# Fitting a helical minibinder to MraZ

How can two helices grip a surface that mixes oily side chains, charged groups and exposed backbone? Burying nonpolar surface favors binding, but polar groups stripped of water need new partners. That is the problem facing a 72-residue minibinder against the bacterial transcriptional regulator MraZ.

Target sequence: MFAGRYEYSIDDKSRVSIPAKFREALGQSYDLRLILTNLDGCIVAYPYQEWLAIQDKVSSTGPIRKEARAFLRYFYSGASECPIDKLGRILIPQALKTDAHIQKNVVIIGVGKKIEVWAKEKWEELVRLATADPDQIADIVSELGL

Starting binder: SLLEALRARNQRLLDEQQNKFLAVLDQIDALSEKYGEDDPEVQAFFERDVKETFETWKEVMDKAAAEERAAQ

A model of the two together, with the target as the first chain:
């Protein structure tokens, strides 16, 4: 289970630190291998075991529709194994950064069984839009029972 | 180094599995155009060939991890 928000920078060699709390969770429940790809405007990182669960689901339910095949082509063509090095960093492929509009500053968040890496500017815009209307937020909080 | 050469070979093997999956999707596109995407034979082909490709991909990933771990 990954949770939390952390701000980091990508260095000159396209490496970024993985939060120590996330590395501890990986060591306790998974291994330190991550599979990265693009999804929904960010980079998503799956622990290897969660990646295998995705593959099992795809192979057993078999999305046949043309739109689902187009998504699978995008999702799997971007997939790259990015293991965490001894300094706790991963090397991010350039293509994934380009598609996510990442240049230097990132926000790394834990979302249950996956990690997301966002361009800081895109994350701030998402937060701004999500919190722009206090009355709408109050309605959503009531609807969700928060 | 020997570790670098091993990693490069294993990356090429992983790229092959990724490309095999993409080729399976191309085959399904062609079958879907010919027979329709709801055809039971197209669905059976997808399920069987995707499953085979993912099983091989997993074997390559697991073997690569073990070899590289042993060489470190």
């Amino acid at each position: 289970m990954f949770a939390g928000r952390y701000e980091y920078s990508i260095d000159d060699k396209s490496r970024v630190s993985i939060p120590a709390k996330f590395r501890e969770a990986l060591g306790q429940s998974y291994d330190l291998r991550l599979i990265l790809t693009n999804l929904d405007g960010c980079i998503v990182a799956y622990p290897y075991q969660e990646w295998l669960a995705i593959q099992d689901k795809v192979s057993s339910t078999g999305p046949i529709r043309k739109e689902a095949r187009a998504f699978l082509r995008y999702f799997y063509s971007g997939a790259s194994e990015c293991p965490i090095d001894k300094l706790g960093r991963i090397l991010i492929p350039q293509a994934l950064k380009t598609d996510a509009h990442i240049q230097k500053n990132v926000v790394i968040i834990g979302v249950g069984k996956k990690i997301e890496v966002w361009a800081k500017e895109k994350w701030e815009e998402l937060v701004r839009l999500a919190t722009a209307d206090p009355d709408q937020i109050a309605d959503i909080v009531s609807e969700l029972g928060l | 180094s020997l570790l670098e050469a091993l990693r490069a070979r294993n990356q090429r093997l992983l790229d092959e599995q990724q490309n095999k999956f993409l080729a399976v999707l191309d085959q399904i596109d062609a079958l879907s155009e010919k027979y329709g995407e709801d055809d039971p034979e197209v669905q059976a082909f997808f399920e069987r060939d995707v499953k085979e490709t993912f099983e091989t991909w997993k074997e390559v990933m697991d073997k690569a991890a073990a070899e590289e771990r042993a060489a470190q």

All structures and effects on binding here are computed predictions, not measurements. Each trial makes substitutions in the parent sequence, meaning the best binder so far.

## 1. Ile28 to Tyr and Phe54 to Arg

In the binder's first helix, Ile28 touches target Arg69. In its second, Phe54 lies against target Gln55, Val58, Ser59 and Tyr76. Is this double substitution worth pursuing?

No, predicted binding is far worse, and no reliable placement emerges. Putting charge on a partly nonpolar patch may be costly, but either substitution could be responsible.

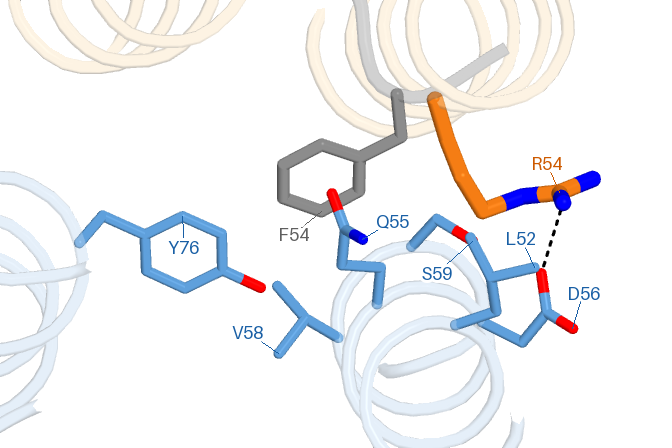
Phe54 to Arg, old side chain gray and new orange, with target residues including Gln55, Val58, Ser59 and Tyr76 in blue. Dashes in these pictures mark polar contacts in a single prediction; the text goes by what most predictions agree on, which may be fewer bonds.

## 2. Asp62 to Trp

Asp62, in the second helix, rests against target Tyr48 and hydrogen-bonds to it. Would tryptophan be a step backward?

Yes, modelled binding worsens greatly. Trp62 only grazes Tyr48, and binder Ala65 loses target Arg33. A small hydrogen-bond acceptor probably fits here better than a bulky ring.

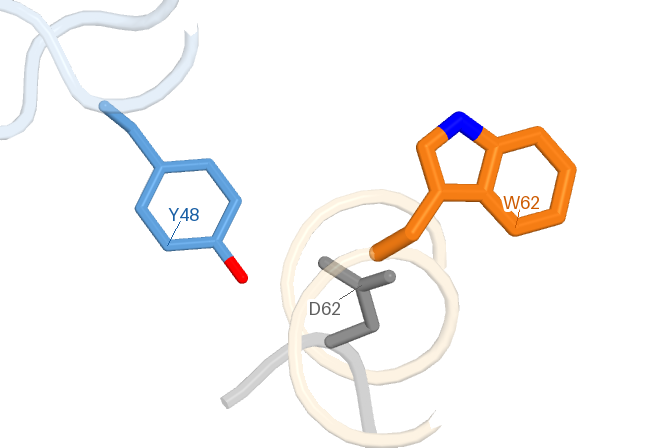
Asp62 to Trp, with target Tyr48.

## 3. Trp57 to Ala

Trp57, in the second helix, leans on target Tyr76. True or false: the alanine variant binds less tightly than the parent sequence.

True, according to the prediction. Ala57 makes no lasting target contact, and binder Gln18 and Leu22 lose target Ser77. The large ring may help seat the neighboring helix.

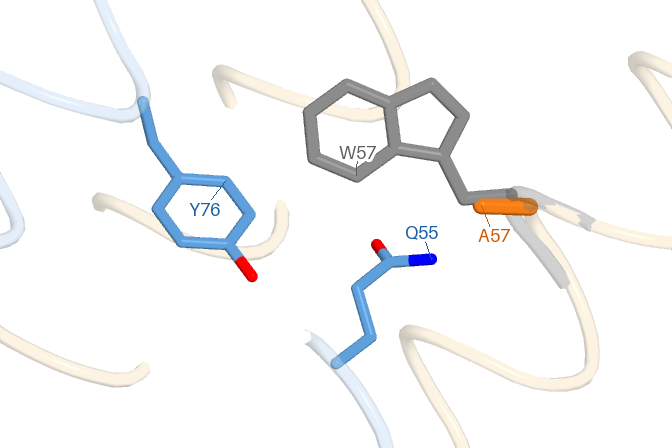
Trp57 to Ala, with target Gln55 and Tyr76.

## 4. Asp29 to Ile

Asp29, in the first helix, forms salt bridges with target Arg69 and Arg73. Would the isoleucine variant lose grip?

Yes, its predicted grip loosens sharply. Ile29 touches target Arg69 but cannot balance either arginine's charge, which likely explains the loss.

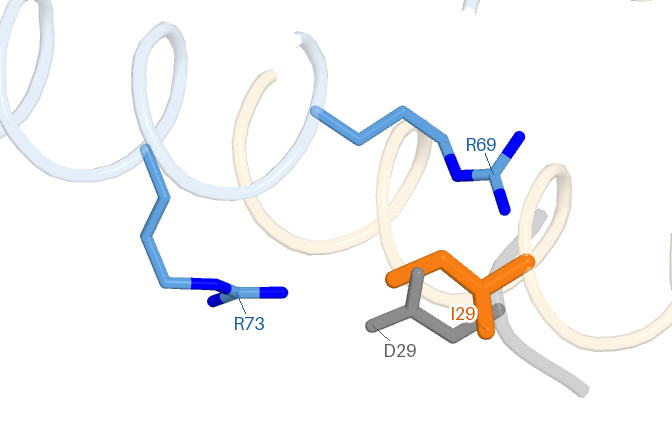
Asp29 to Ile, with target Arg69 and Arg73.

## 5. Ala65 to Leu

Ala65, late in the second helix, touches target Arg33. Would leucine make a stronger or a weaker candidate?

Stronger, the prediction suggests. Leu65 reaches target Leu32, Arg33 and Tyr48, plausibly filling space that alanine leaves empty. Binder Gln11 also gains hydrogen bonds to target Arg33 and Glu81. Leu65 joins the parent sequence.

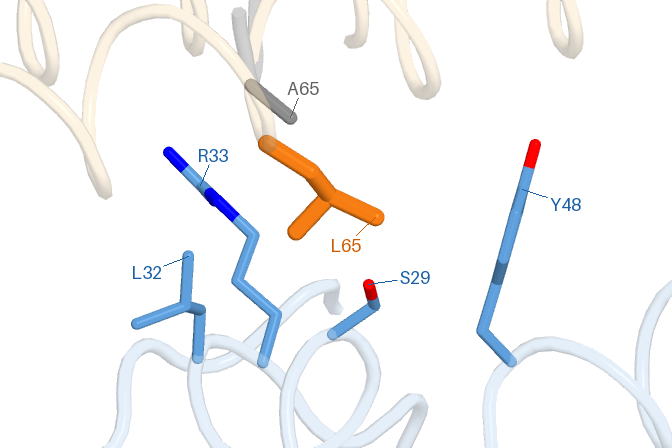
Ala65 to Leu, with target Leu32, Arg33 and Tyr48.

## 6. Phe21 to Val

Phe21, in the first helix, sits against target Tyr76. Does the valine variant at least match the parent sequence?

No, its computed binding falls far short. Val21 still touches Tyr76, but the binder shifts and its Gln11 loses those new hydrogen bonds. The phenyl ring may help set the binder's orientation.

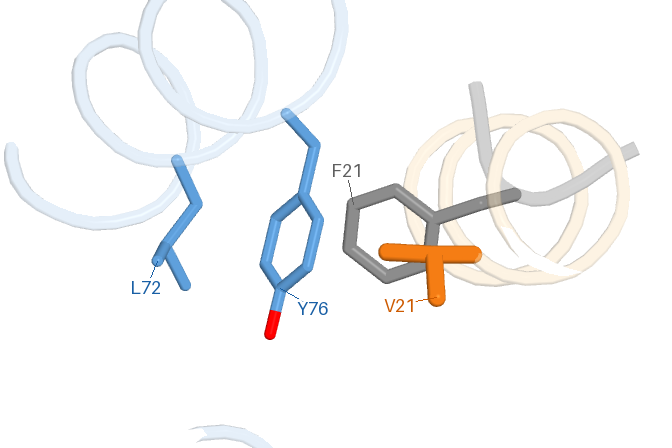
Phe21 to Val, with target Leu72 and Tyr76.

## 7. Leu25 to Ile

Leu25, in the first helix, nestles against target Leu72 and Arg73. Is isoleucine worth pursuing?

Not for binding, which is predicted to be about the same. Ile25 only brushes target Arg69 and Arg73, but its similar nonpolar bulk may suffice. Leu25 stays.

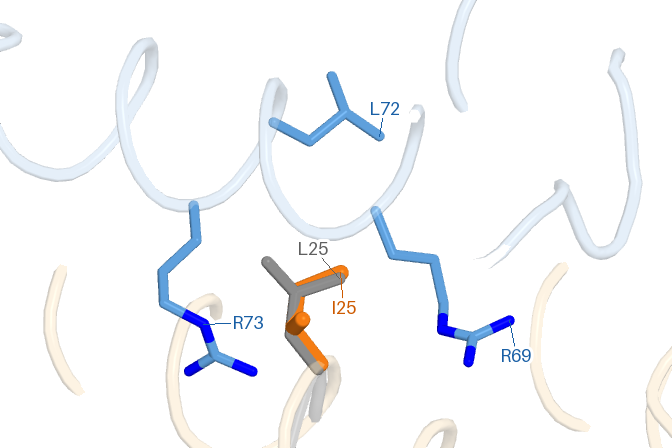
Leu25 to Ile, with target Arg69, Leu72 and Arg73.

## 8. Leu14 to Phe

Leu14, in the first helix, touches Glu81 on a target strand. Would phenylalanine be a step backward?

No, it is a predicted step forward. Phe14 contacts target Ile35, Trp51, Ala79, Ser80 and Glu81, while binder Gln11 trades its side-chain partners for the backbone of Glu81. The broad ring seems to cover this partly hydrophobic patch better. Phe14 is carried forward.

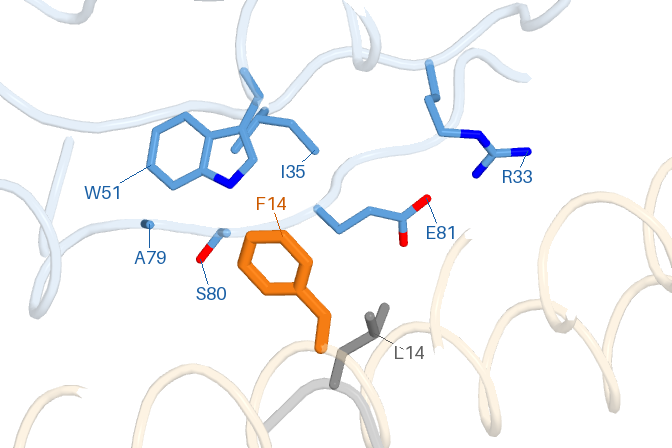
Leu14 to Phe, with target Ile35, Trp51, Ala79, Ser80 and Glu81.

## 9. Leu25 to Ala

Binder Leu25 still meets target Leu72 and Arg73. True or false: the alanine variant binds less tightly than the parent sequence.

True, and the predicted loss is large. Ala25 scarcely reaches Arg73, and binder Phe14 loses target Trp51. Since isoleucine is tolerated, the likely problem is lost nonpolar volume.

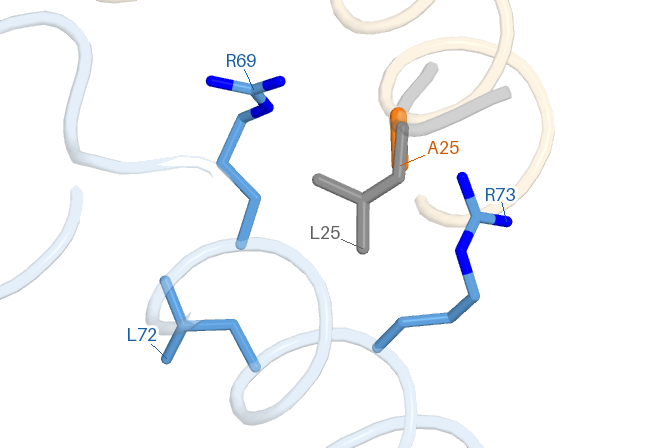
Leu25 to Ala, with target Arg69, Leu72 and Arg73.

## 10. Phe21 to Ile and Arg69 to Asp

Binder Phe21 touches target Tyr76. The binder's own Arg69, near the end of its second helix, forms a salt bridge with target Asp31. Would this variant lose grip?

Yes, its modelled grip is far looser. Ile21 keeps Tyr76 and Asp69 pairs with target Arg33, but binder Gln18 loses hydrogen bonds to the backbone of target Ser77 and Ala79. Trial 6 makes the missing ring a suspect, though neither substitution is isolated.

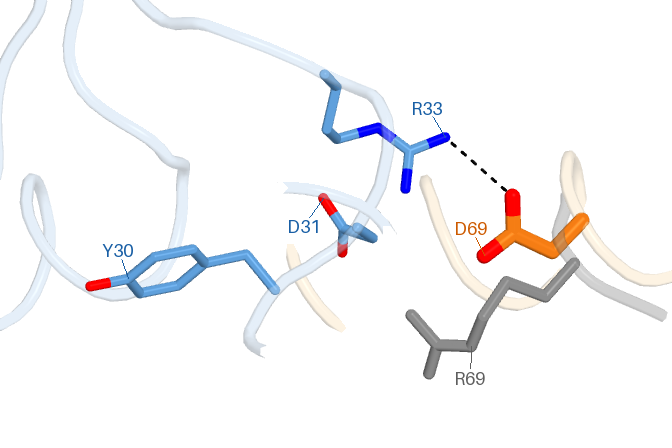
Binder Arg69 to Asp, with target Tyr30, Asp31 and Arg33.

## 11. Phe21 to Tyr and Phe54 to Thr

Both binder rings touch target Tyr76, and Phe54 also meets target Gln55 and Val58. Would this variant be a stronger or a weaker candidate?

Far weaker, by prediction. Tyr21 keeps Tyr76 and hydrogen-bonds to Gln55, while Thr54 touches only target Leu52. Binder Gln18 loses its bonds to the backbone of target Tyr76 and Ser77. The added hydroxyl, the lost ring or both may disturb the fit.

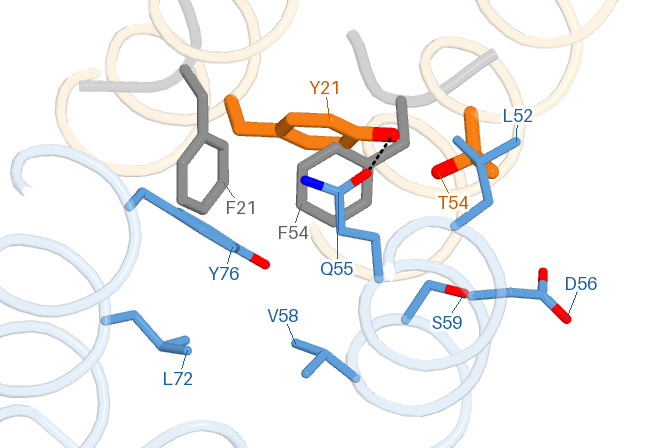
Phe21 to Tyr and Phe54 to Thr, with target Leu52, Gln55, Val58 and Tyr76.

## 12. Phe46 to Asn and Leu65 to Tyr

In the second helix, Phe46 touches Ile64 in a target loop, and Leu65 meets target Arg33 and Tyr48. Suppose we need binding at least as good as that of the parent sequence. Does this variant clear the bar?

Yes, and it is predicted to surpass it. Asn46 touches target Pro63 and hydrogen-bonds to the backbone of Ile64. Tyr65 keeps leucine's partners and adds target Glu81. An amide may suit exposed backbone, and a ring offers more reach, but the credit cannot be divided. Both enter the parent sequence.

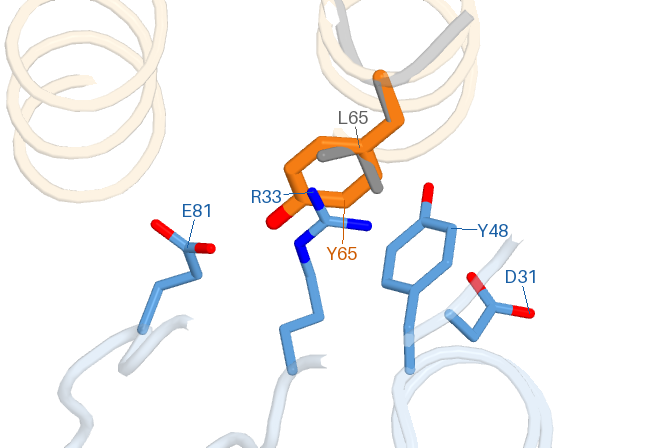
Leu65 to Tyr, with target Arg33, Tyr48 and Glu81.

## 13. Leu25 to Met

Binder Leu25 now contacts target Arg69, Leu72 and Arg73. Is methionine worth pursuing?

Not for binding, which is essentially unchanged in the prediction. Met25 retains only target Arg69, again suggesting that nonpolar bulk matters more than exact contacts. Leucine remains.

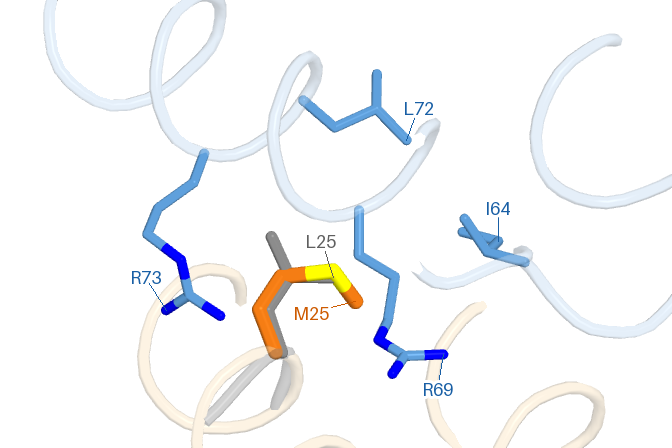
Leu25 to Met, with target Arg69, Leu72 and Arg73.

## 14. Asn10 to His

Asn10, in the first helix, just skims target Glu81. Would histidine be a step backward?

No, predicted binding more or less stands still. Binder Tyr65 gains a hydrogen bond to Glu81, but His10 only brushes target Arg33 and Glu81, probably too lightly to matter. Asn10 stays.

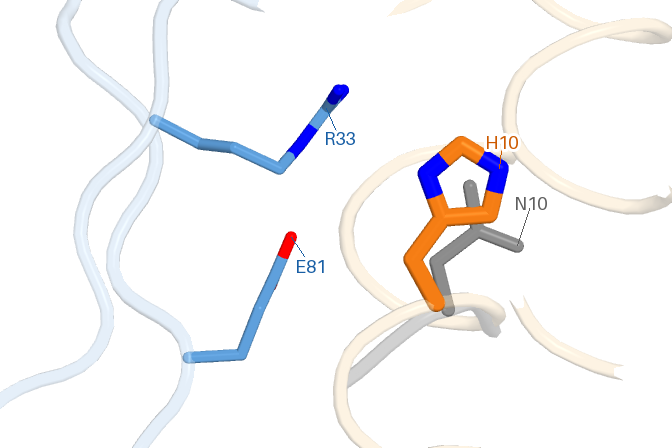
Asn10 to His, with target Arg33 and Glu81.

## 15. Asp39 to Asn

Asp39, in the binder's loop, has no persistent target contact. True or false: the asparagine variant binds less tightly.

False; computed binding is roughly equal. Asn39 also lacks a steady partner, so this charge appears unimportant to the interface. The substitution is not kept.

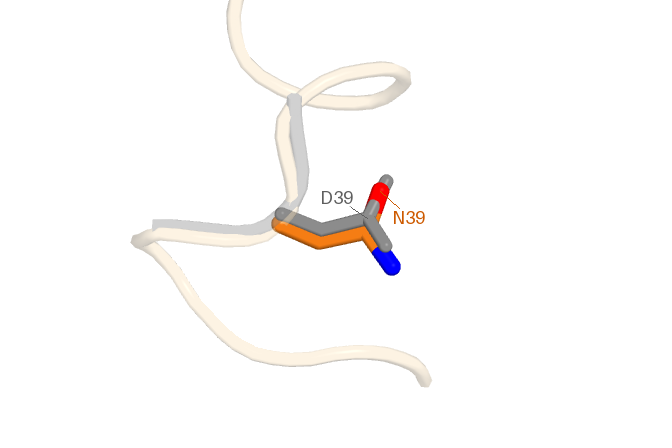
Asp39 to Asn, with no target residue near enough to draw.

## 16. Glu37 to Asp

Glu37, in the binder's loop, hydrogen-bonds to the backbone of target Lys66 and forms a salt bridge with target Arg69. Would the shorter acid lose grip?

No, its expected grip is about the same. Asp37 loses the backbone bond but keeps the salt bridge, suggesting that the extra reach is dispensable. Glu37 stays.

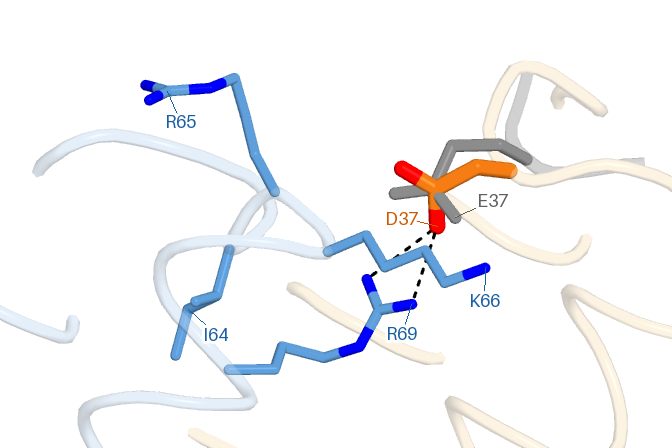
Glu37 to Asp, with target Lys66 and Arg69.

## What MraZ asks of a binder

The best design comes from trial 12 and differs from the start by Leu14 to Phe, Phe46 to Asn and Ala65 to Tyr. Its predicted binding is far better than the starting binder's, and its interface is modelled with confidence.

Final binder: SLLEALRARNQRLFDEQQNKFLAVLDQIDALSEKYGEDDPEVQAFNERDVKETFETWKEVMDKAYAEERAAQ

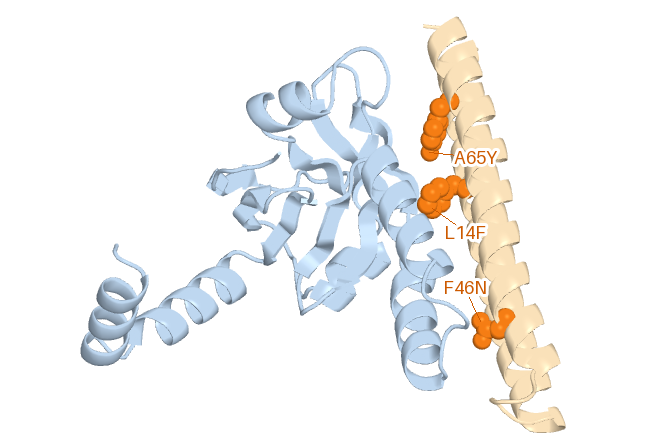
The final complex, target pale blue and binder pale orange, with side chains that differ from the start as orange spheres.

On the binder's first helix, the predictions favor phenylalanine at 14 against target Ile35 and Trp51, phenylalanine at 21 beside target Tyr76, and a sizeable nonpolar residue at 25. They also favor an acid at 29 facing target Arg69 and Arg73, while binder Gln18 supplies hydrogen bonds to the target backbone.

On the second helix, they favor tryptophan at 57, a small acceptor such as aspartate at 62 for target Tyr48, and a large side chain at 65. Support for binder Asn46 and Phe54, and for tyrosine over leucine at 65, comes only from paired substitutions.

Binder positions 10, 37 and 39 tolerate the modest changes tried. The predictions argue against shrinking positions 21, 25 or 57, and against replacing the acids at 29 and 62 with hydrophobic bulk.